Mutating a helical minibinder against a SigE family sigma factor

Target, a SigE family RNA polymerase sigma factor or one domain of it: MGSTDGDGLREFYSAHQPRLVGVIALLTGSRAEAEDIVQEAFVRLVPRWSKVSGYDAPDAWVRLVAVRLAANRHRDSNRFARVFHRLPREHAPDPADGYGGDLERALAGLPMPARQVVVLHYVCDLSVAQVADTLGIAEGTVKSRLSRARQMLSTTLRSEDHA

Starting binder, 87 residues: SLRDEFFDLLILQYERFKRSVSRARTPRERREAAERQLRRFDRQFDRVVDELIAQLPPGDPDARAALRREFERQYRLFREGFWRLVE

Backbone model:
């Protein structure tokens, strides 16, 4: 039977990859891009698996890598899109999968800056300081975006109940 | 999914690579083992990826080409990571 490292890595991937794709899809607005980003994060894990598997939170390590990859790609895309405003038509994505439907739809309705801070802080469990470091913005900006996002989400969820 | 199958293939190659490198007695032997395993997988890579992509139903040729390019990019990252095992 051979390896224990490869079996452990395969089990870890199976247990964690699907949820991480969902989280990254919220950050990027594209499931296809999220799948590529998450796969890259796991490919980067392979040479480090022996060490990372002994960490207190190996899933948090891979999540941080994926988050940083997503943030880098978004930053570069915004730079070019800002110049030309030729945005893809992602304004009306398909309904969310199962358990995250209302929340996923509400998060997808946020402007990307607000969505990023909410997902990183509340879904990914990053502190305000970690969110600021990941996005390359000031902590005060993170706090103000979280405050505005909470207000927008509260309004959206109440409106859906009324409608 | 095809991405899952591709990653499983990378894990298999990682296991073979680790075994070959761990048998080496000297740093030179570790590098030679690493190079030998990478050349072996490089020779097989195009065929293996073609077989994976062929499992998709007929569809958008641009989407199939994009997935192939992503697998090629992921393979390059994987190759770069191999050298950490010889250090």
């Amino acid at each position: 039977m051979g390896s224990t490292d490869g079996d452990g890595l395969r089990e870890f991937y199976s247990a964690h990859q699907p949820r991480l794709v969902g989280v990254i899809a919220l950050l990027t607005g594209s499931r296809a891009e999220a799948e590529d980003i998450v796969q890259e994060a796991f490919v980067r894990l392979v040479p480090r698996w022996s060490k990372v598997s002994g960490y207190d939170a190996p899933d948090a390590w891979v999540r941080l890598v994926a988050v940083r990859l997503a943030a880098n790609r978004h930053r570069d895309s915004n730079r070019f899109a800002r110049v030309f405003h030729r945005l893809p038509r992602e304004h009306a994505p398909d309904p969310a999968d199962g358990y995250g439907g209302d929340l996923e739809r509400a998060l997808a309705g946020l402007p990307m800056p607000a969505r990023q801070v909410v997902v990183l802080h509340y879904v990914c469990d990053l502190s305000v300081a970690q969110v600021a470091d990941t996005l390359g913005i000031a902590e005060g900006t993170v706090k103000s975006r979280l405050s505005r996002a909470r207000q927008m989400l509260s309004t959206t969820l109440r409106s859906e109940d009324h409608a | 999914s095809l991405r899952d199958e591709f990653f499983d293939l990378l894990i298999l190659q990682y296991e073979r690579f680790k075994r070959s490198v761990s048998r080496a007695r000297t740093p030179r032997e570790r590098r030679e083992a690493a190079e030998r395993q990478l050349r072996r997988f490089d020779r097989q890579f195009d065929r293996v990826v073609d077989e994976l992509i062929a499992q998709l139903p007929p569809g958008d040729p641009d989407a199939r080409a994009a997935l192939r390019r992503e697998f090629e990019r992921q393979y390059r990252l994987f190759r770069e990571g191999f050298w950490r095992l010889v250090e």

The site is mostly helical, with a hydrophobic patch (target Leu9, Tyr13, Phe42, Val43, Val46) bordered by charges, including target Asp5, Arg10, Glu35, Asp36, Glu40 and Arg48. The binder meets it with helices 1 and 3. All structures and binding outcomes here are computed, and none were measured. Each mutant is built on the working design, the best so far, and compared with it.

When F7Y/Y14F is introduced into the starting binder, predicted binding is greatly weakened. Binder Phe7 lies against all five patch residues, and Tyr14 against target Val46. The mutant has no reliable pose. Burying a new hydroxyl at position 7 could be costly, but so could removing one at 14.

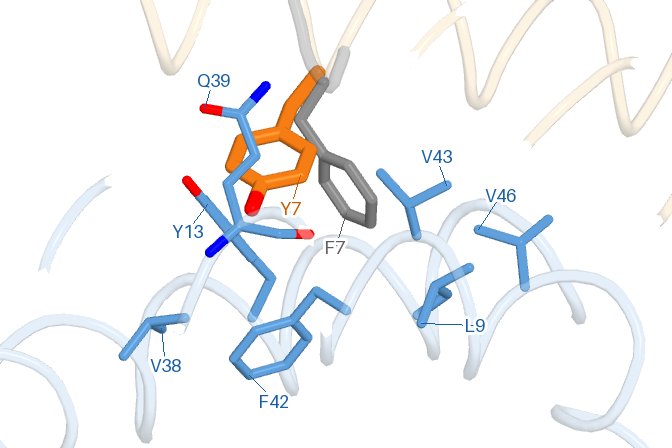
F7Y overlaid on the earlier pose near target Leu9, Tyr13 and Phe42, with the old side chain gray, the new one orange and target residues blue. Only one of the repeated predictions is pictured each time, with dashes for its possible hydrogen bonds; the description keeps to bonds found in a majority of the models.

The F7V/L77F mutant loses much of its predicted affinity, and no dependable complex emerges. Valine probably fills too little of the space left by binder Phe7, while position 77 puts a rigid ring where leucine met target Glu40.

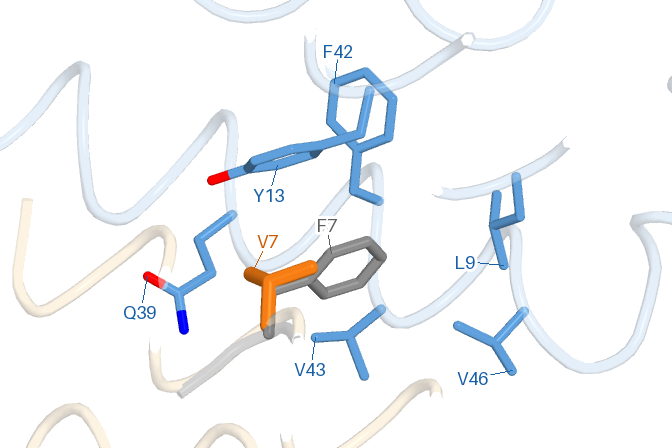
F7V overlaid on the earlier pose, with target Leu9, Tyr13, Phe42 and Val46.

Against the working design, F7W/L77Y sharply lowers computed affinity. Both side chains grow, and the binder's placement becomes uncertain. Tryptophan may overfill the patch, or tyrosine may crowd target Glu40.

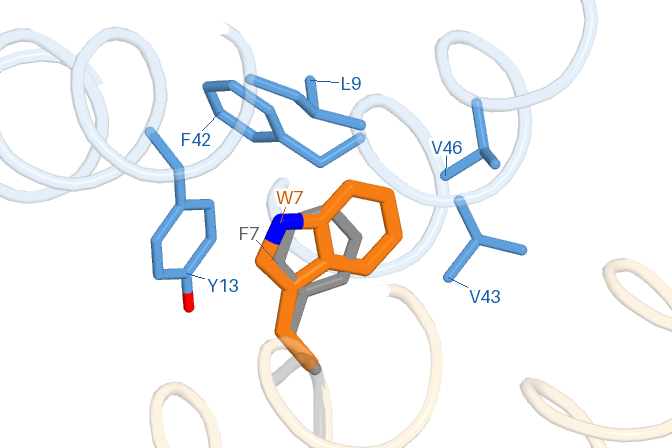
F7W overlaid on the earlier pose, with target Tyr13, Phe42 and Val43.

The L10M/F78D mutant is expected to bind far worse. Binder Leu10 only grazes target Val43, whereas Phe78 rests on target Val46. There is no trustworthy pose to inspect, but a carboxylate against nonpolar surface seems a likelier cause than the conservative methionine.

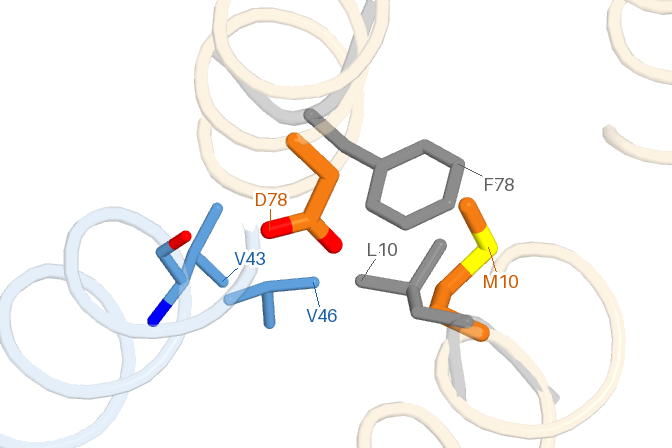
F78D and L10M overlaid on the earlier pose, with target Val43 and Val46.

With I11V/E15R introduced, modelled binding is much weaker. Binder Ile11 sits against target Gly6, Leu9 and Arg10, and Glu15 hydrogen-bonds to the target's Gly6 backbone. The pose is unresolved, though an arginine at 15 could be repelled by target Arg10.

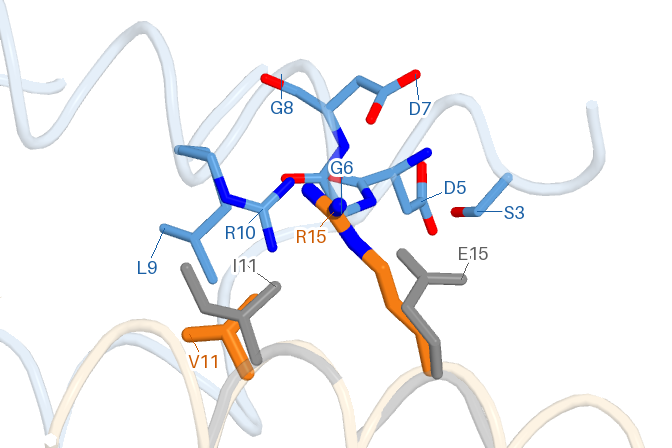
I11V and E15R overlaid on the earlier pose, with target Gly6, Leu9 and Arg10.

The F7Y/E70D mutant suffers a large loss of predicted affinity and has no settled pose. Aspartate keeps binder position 70 negative beside target Asp36. Two different mutants containing F7Y now fare badly, suggesting that the patch dislikes the hydroxyl.

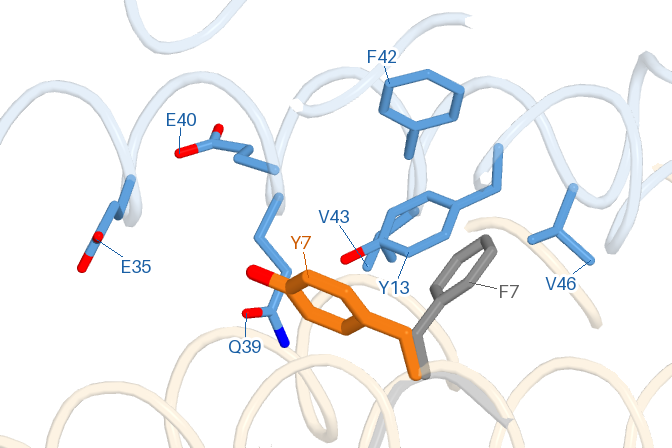
F7Y overlaid on the earlier pose, with target Tyr13, Gln39 and Phe42.

Relative to the starting binder, I11V/E70R raises computed affinity and becomes the working design. Binder Arg70 forms a salt bridge with target Asp36, replacing a like-charge pairing, while Val11 keeps isoleucine's partners. Binder Glu15 gains a salt bridge to target Arg10, though it also nears target Asp7. The backbone of binder Arg3 hydrogen-bonds to target Gln39, and binder Gln74 leaves target Glu40. The charge reversal is the most plausible cause, but is not isolated. Since valine is tolerated here, E15R looks responsible for the I11V/E15R result.

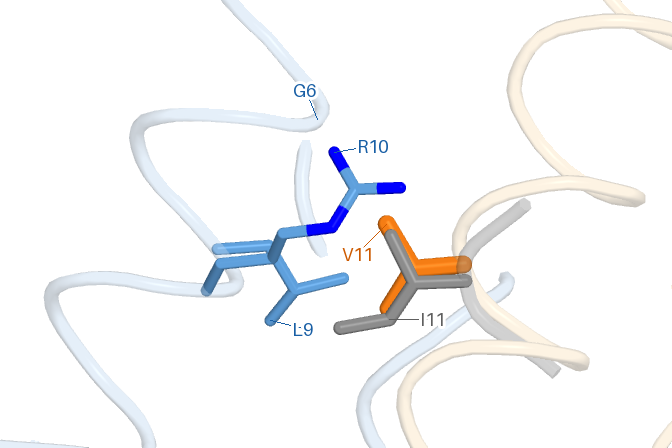
I11V with target Gly6, Leu9 and Arg10.

The L12Q/E15L mutant is predicted to bind worse. Binder Gln12, like leucine, only brushes target Arg10. Leu15 still touches target Gly6 but gives up the backbone hydrogen bond, the Arg10 salt bridge and contact with target Ser3. These losses probably outweigh any relief from repulsion by target Asp7.

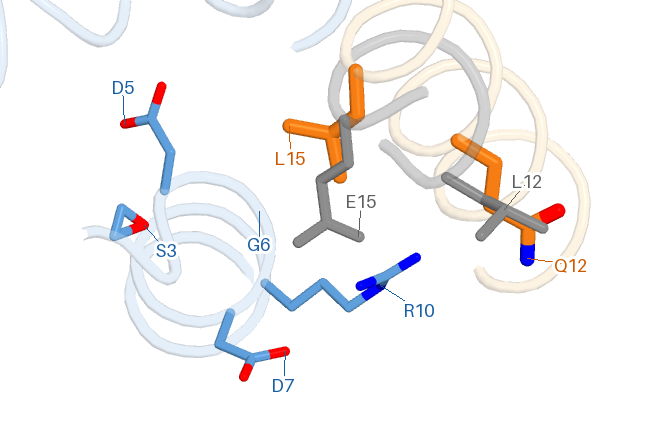
E15L and L12Q with target Ser3, Gly6, Asp7 and Arg10.

When R3H/Y14E enters the working design, predicted binding falls steeply, leaving no credible pose. Binder Arg3 forms salt bridges with target Glu35 and Asp36, which the shorter, mostly neutral histidine is unlikely to keep. Binder Tyr14 by now hydrogen-bonds to target Asp5 and Ser50 and lies against target Val46 and Trp49. Glutamate removes that ring and brings negative charge near Asp5.

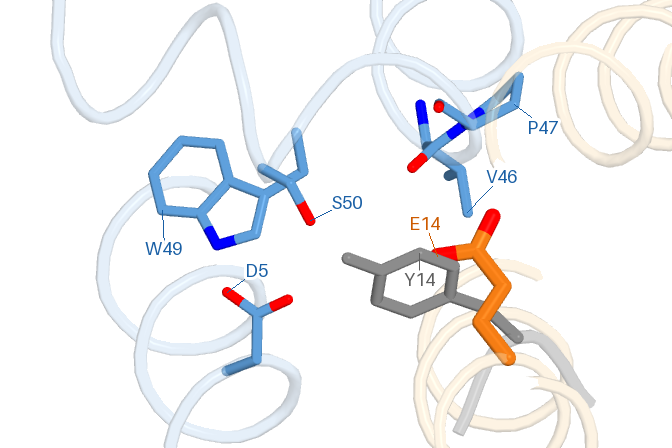
Y14E overlaid on the earlier pose, with target Asp5, Val46, Trp49 and Ser50.

The E15Q/R19K mutant loses affinity in the model. Binder Gln15 is about glutamate's size, yet retains only the contact with target Gly6, which suggests that the charge matters. Binder Arg19 hardly reaches target Met1, and lysine makes no lasting contact.

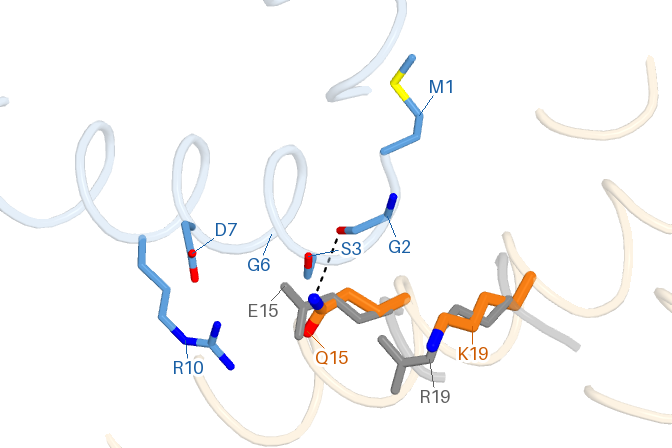
E15Q and R19K with target Met1, Gly6 and Arg10.

With the working design as baseline, Y14L/R70K lowers predicted affinity. Binder Lys70 preserves the salt bridge to target Asp36, so position 14 is the likelier cause. Leucine there still meets target Val46, but loses target Trp49 and the hydrogen bonds to target Asp5 and Ser50.

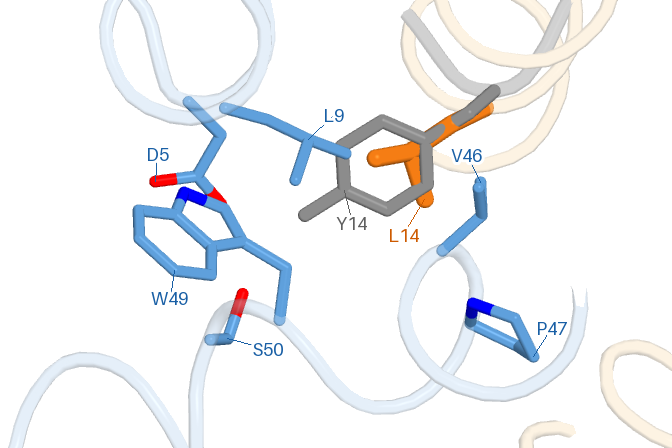
Y14L with target Asp5, Val46, Trp49 and Ser50.

The L10A/E15R mutant is expected to bind far worse, and its pose is uncertain. Binder Leu10 now rests on target Val43, which alanine may not reach. Arginine at 15 again replaces a glutamate, this time one paired with target Arg10, so attraction probably turns to repulsion.

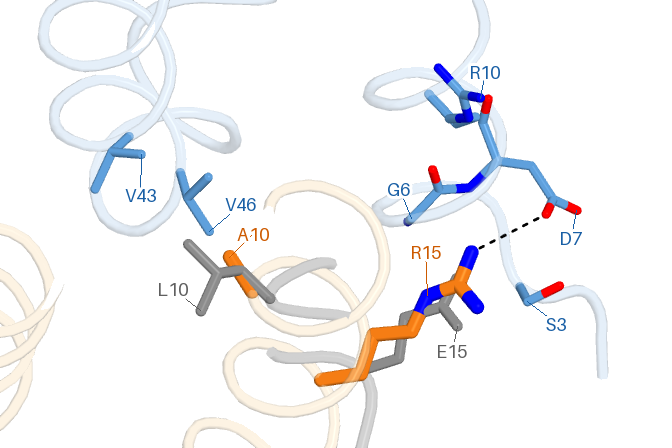
E15R and L10A with target Gly6, Arg10 and Val43.

On introducing F6S/G81I, computed binding is severely weakened, with no reliable complex. Binder Phe6 and Gly81 make only glancing contact with target Gln39 and Pro47, respectively, so the contacts explain little. Isoleucine may not fit where glycine did, or serine may loosen the binder's own packing.

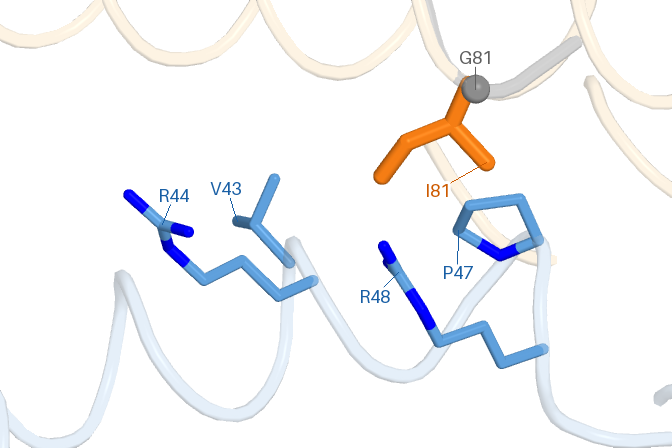
G81I overlaid on the earlier pose, with target Arg44, Pro47 and Arg48.

The V11I/Y14W mutant loses predicted affinity. Binder Ile11 has the same partners as valine. Trp14 lies on target Val46 and Pro47 and hydrogen-bonds to the Val46 backbone, but lacks tyrosine's bonds to target Asp5 and Ser50. Binder Glu15 loses its bridge to target Arg10 and shifts from target Asp7 toward Asp5, and binder Lys18 loses a hydrogen bond to target Ser50. The disturbed polar network may explain the drop.

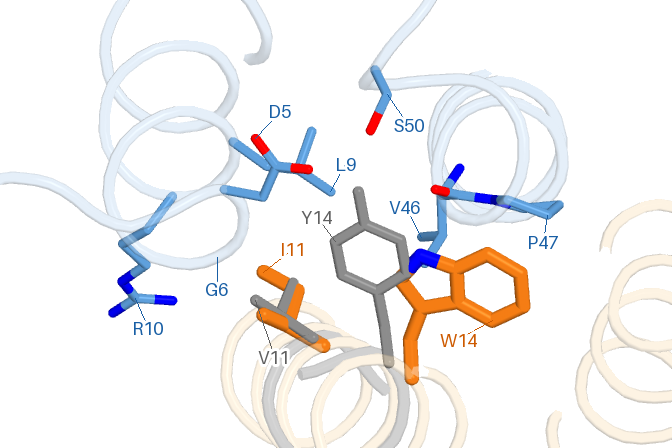
Y14W and V11I with target Asp5, Arg10, Val46 and Pro47.

Compared with the working design, L12T/L77I raises modelled affinity, and both mutations are carried forward. Binder Thr12 hydrogen-bonds to target Arg10, which leucine scarcely touched. Branched Ile77 keeps target Glu40 and adds target Val43 and Arg44. Either the new bond or the broader packing could account for the gain.

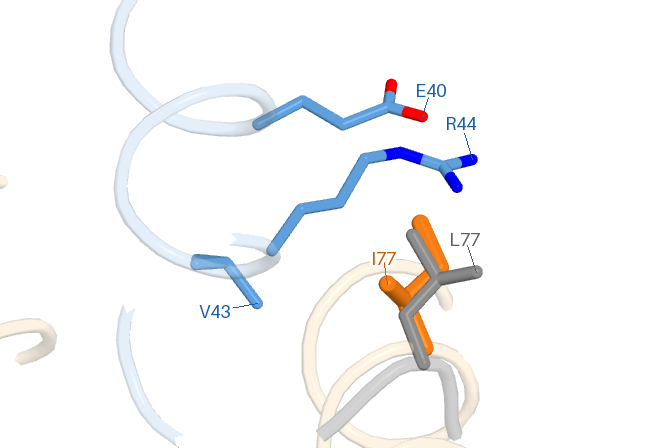
L77I with target Glu40, Val43 and Arg44.

The V11L/I77Q mutant is predicted to bind much worse. Binder Leu11 keeps the same three neighbors, while Gln77 trades its packing for hydrogen bonds to target Glu40 and Arg44. Such bonds compete with water and may not repay the lost nonpolar contact, although leucine's different shape could also contribute.

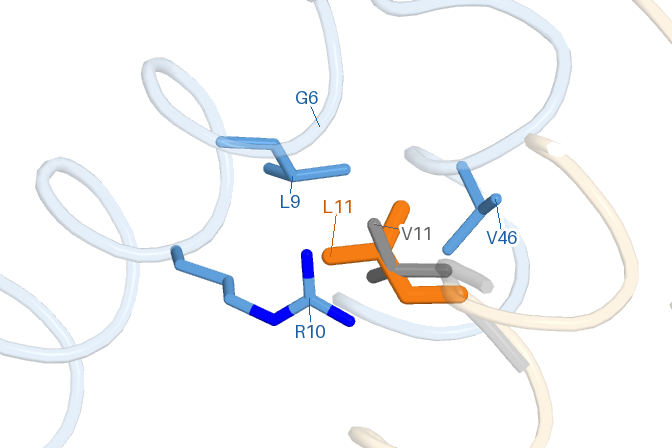
V11L with target Gly6, Leu9 and Arg10.

When F82L/R84E is introduced, predicted binding improves, and this becomes the working design. Binder position 82 remains at the fringe of target Pro47. Binder Arg84 faced the like charge of target Arg48, and Glu84 forms a salt bridge with it, making this reversal the more probable source of the gain.

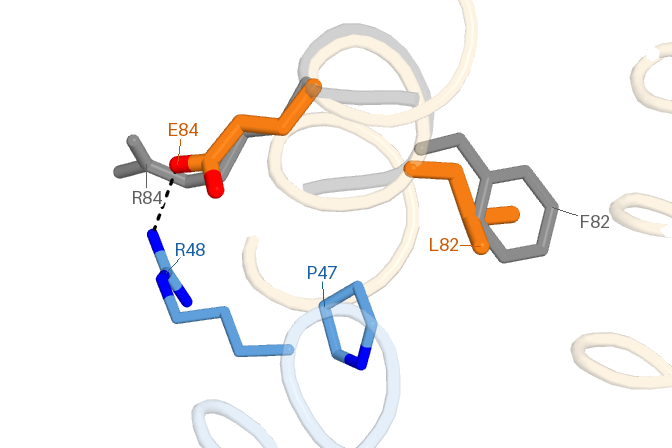
R84E and F82L with target Pro47 and Arg48.

The best design overall carries I11V/L12T/E70R/L77I/F82L/R84E. It has a confidently modelled interface and is predicted to bind far better than the starting binder.

Final binder: SLRDEFFDLLVTQYERFKRSVSRARTPRERREAAERQLRRFDRQFDRVVDELIAQLPPGDPDARAALRRRFERQYRIFREGLWELVE

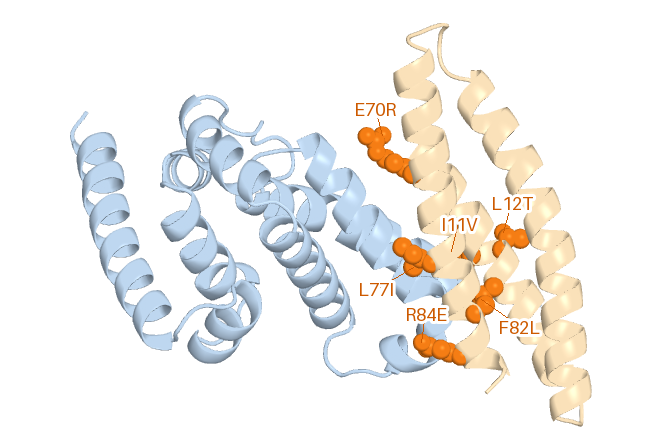
The final complex, with the target pale blue, the binder pale orange and side chains that differ from the start as orange spheres.

The predictions favor a hydrophobic center with matched charges around it, though paired mutations leave each position's share uncertain. At the center, the binder does best with Phe7 on the target's patch, supported by Leu10, Val11, Ile77 and Phe78. Binder Tyr14 supplies both a ring for target Val46 and Trp49 and a hydroxyl suited to target Asp5 and Ser50.

Around the rim, the models favor positive side chains at binder positions 3 and 70, facing target Glu35 and Asp36, and at 18, facing target Asp5. They favor binder Asp8, Thr12 and Glu15 around target Arg10, and binder Glu84 opposite target Arg48. They argue against resizing binder Phe7 or adding a hydroxyl to it, replacing Tyr14, and neutralizing or reversing Glu15. Polar side chains at binder positions 77 and 78 also look unfavorable, as does changing Phe6 and Gly81 together, despite their slight contact with the target.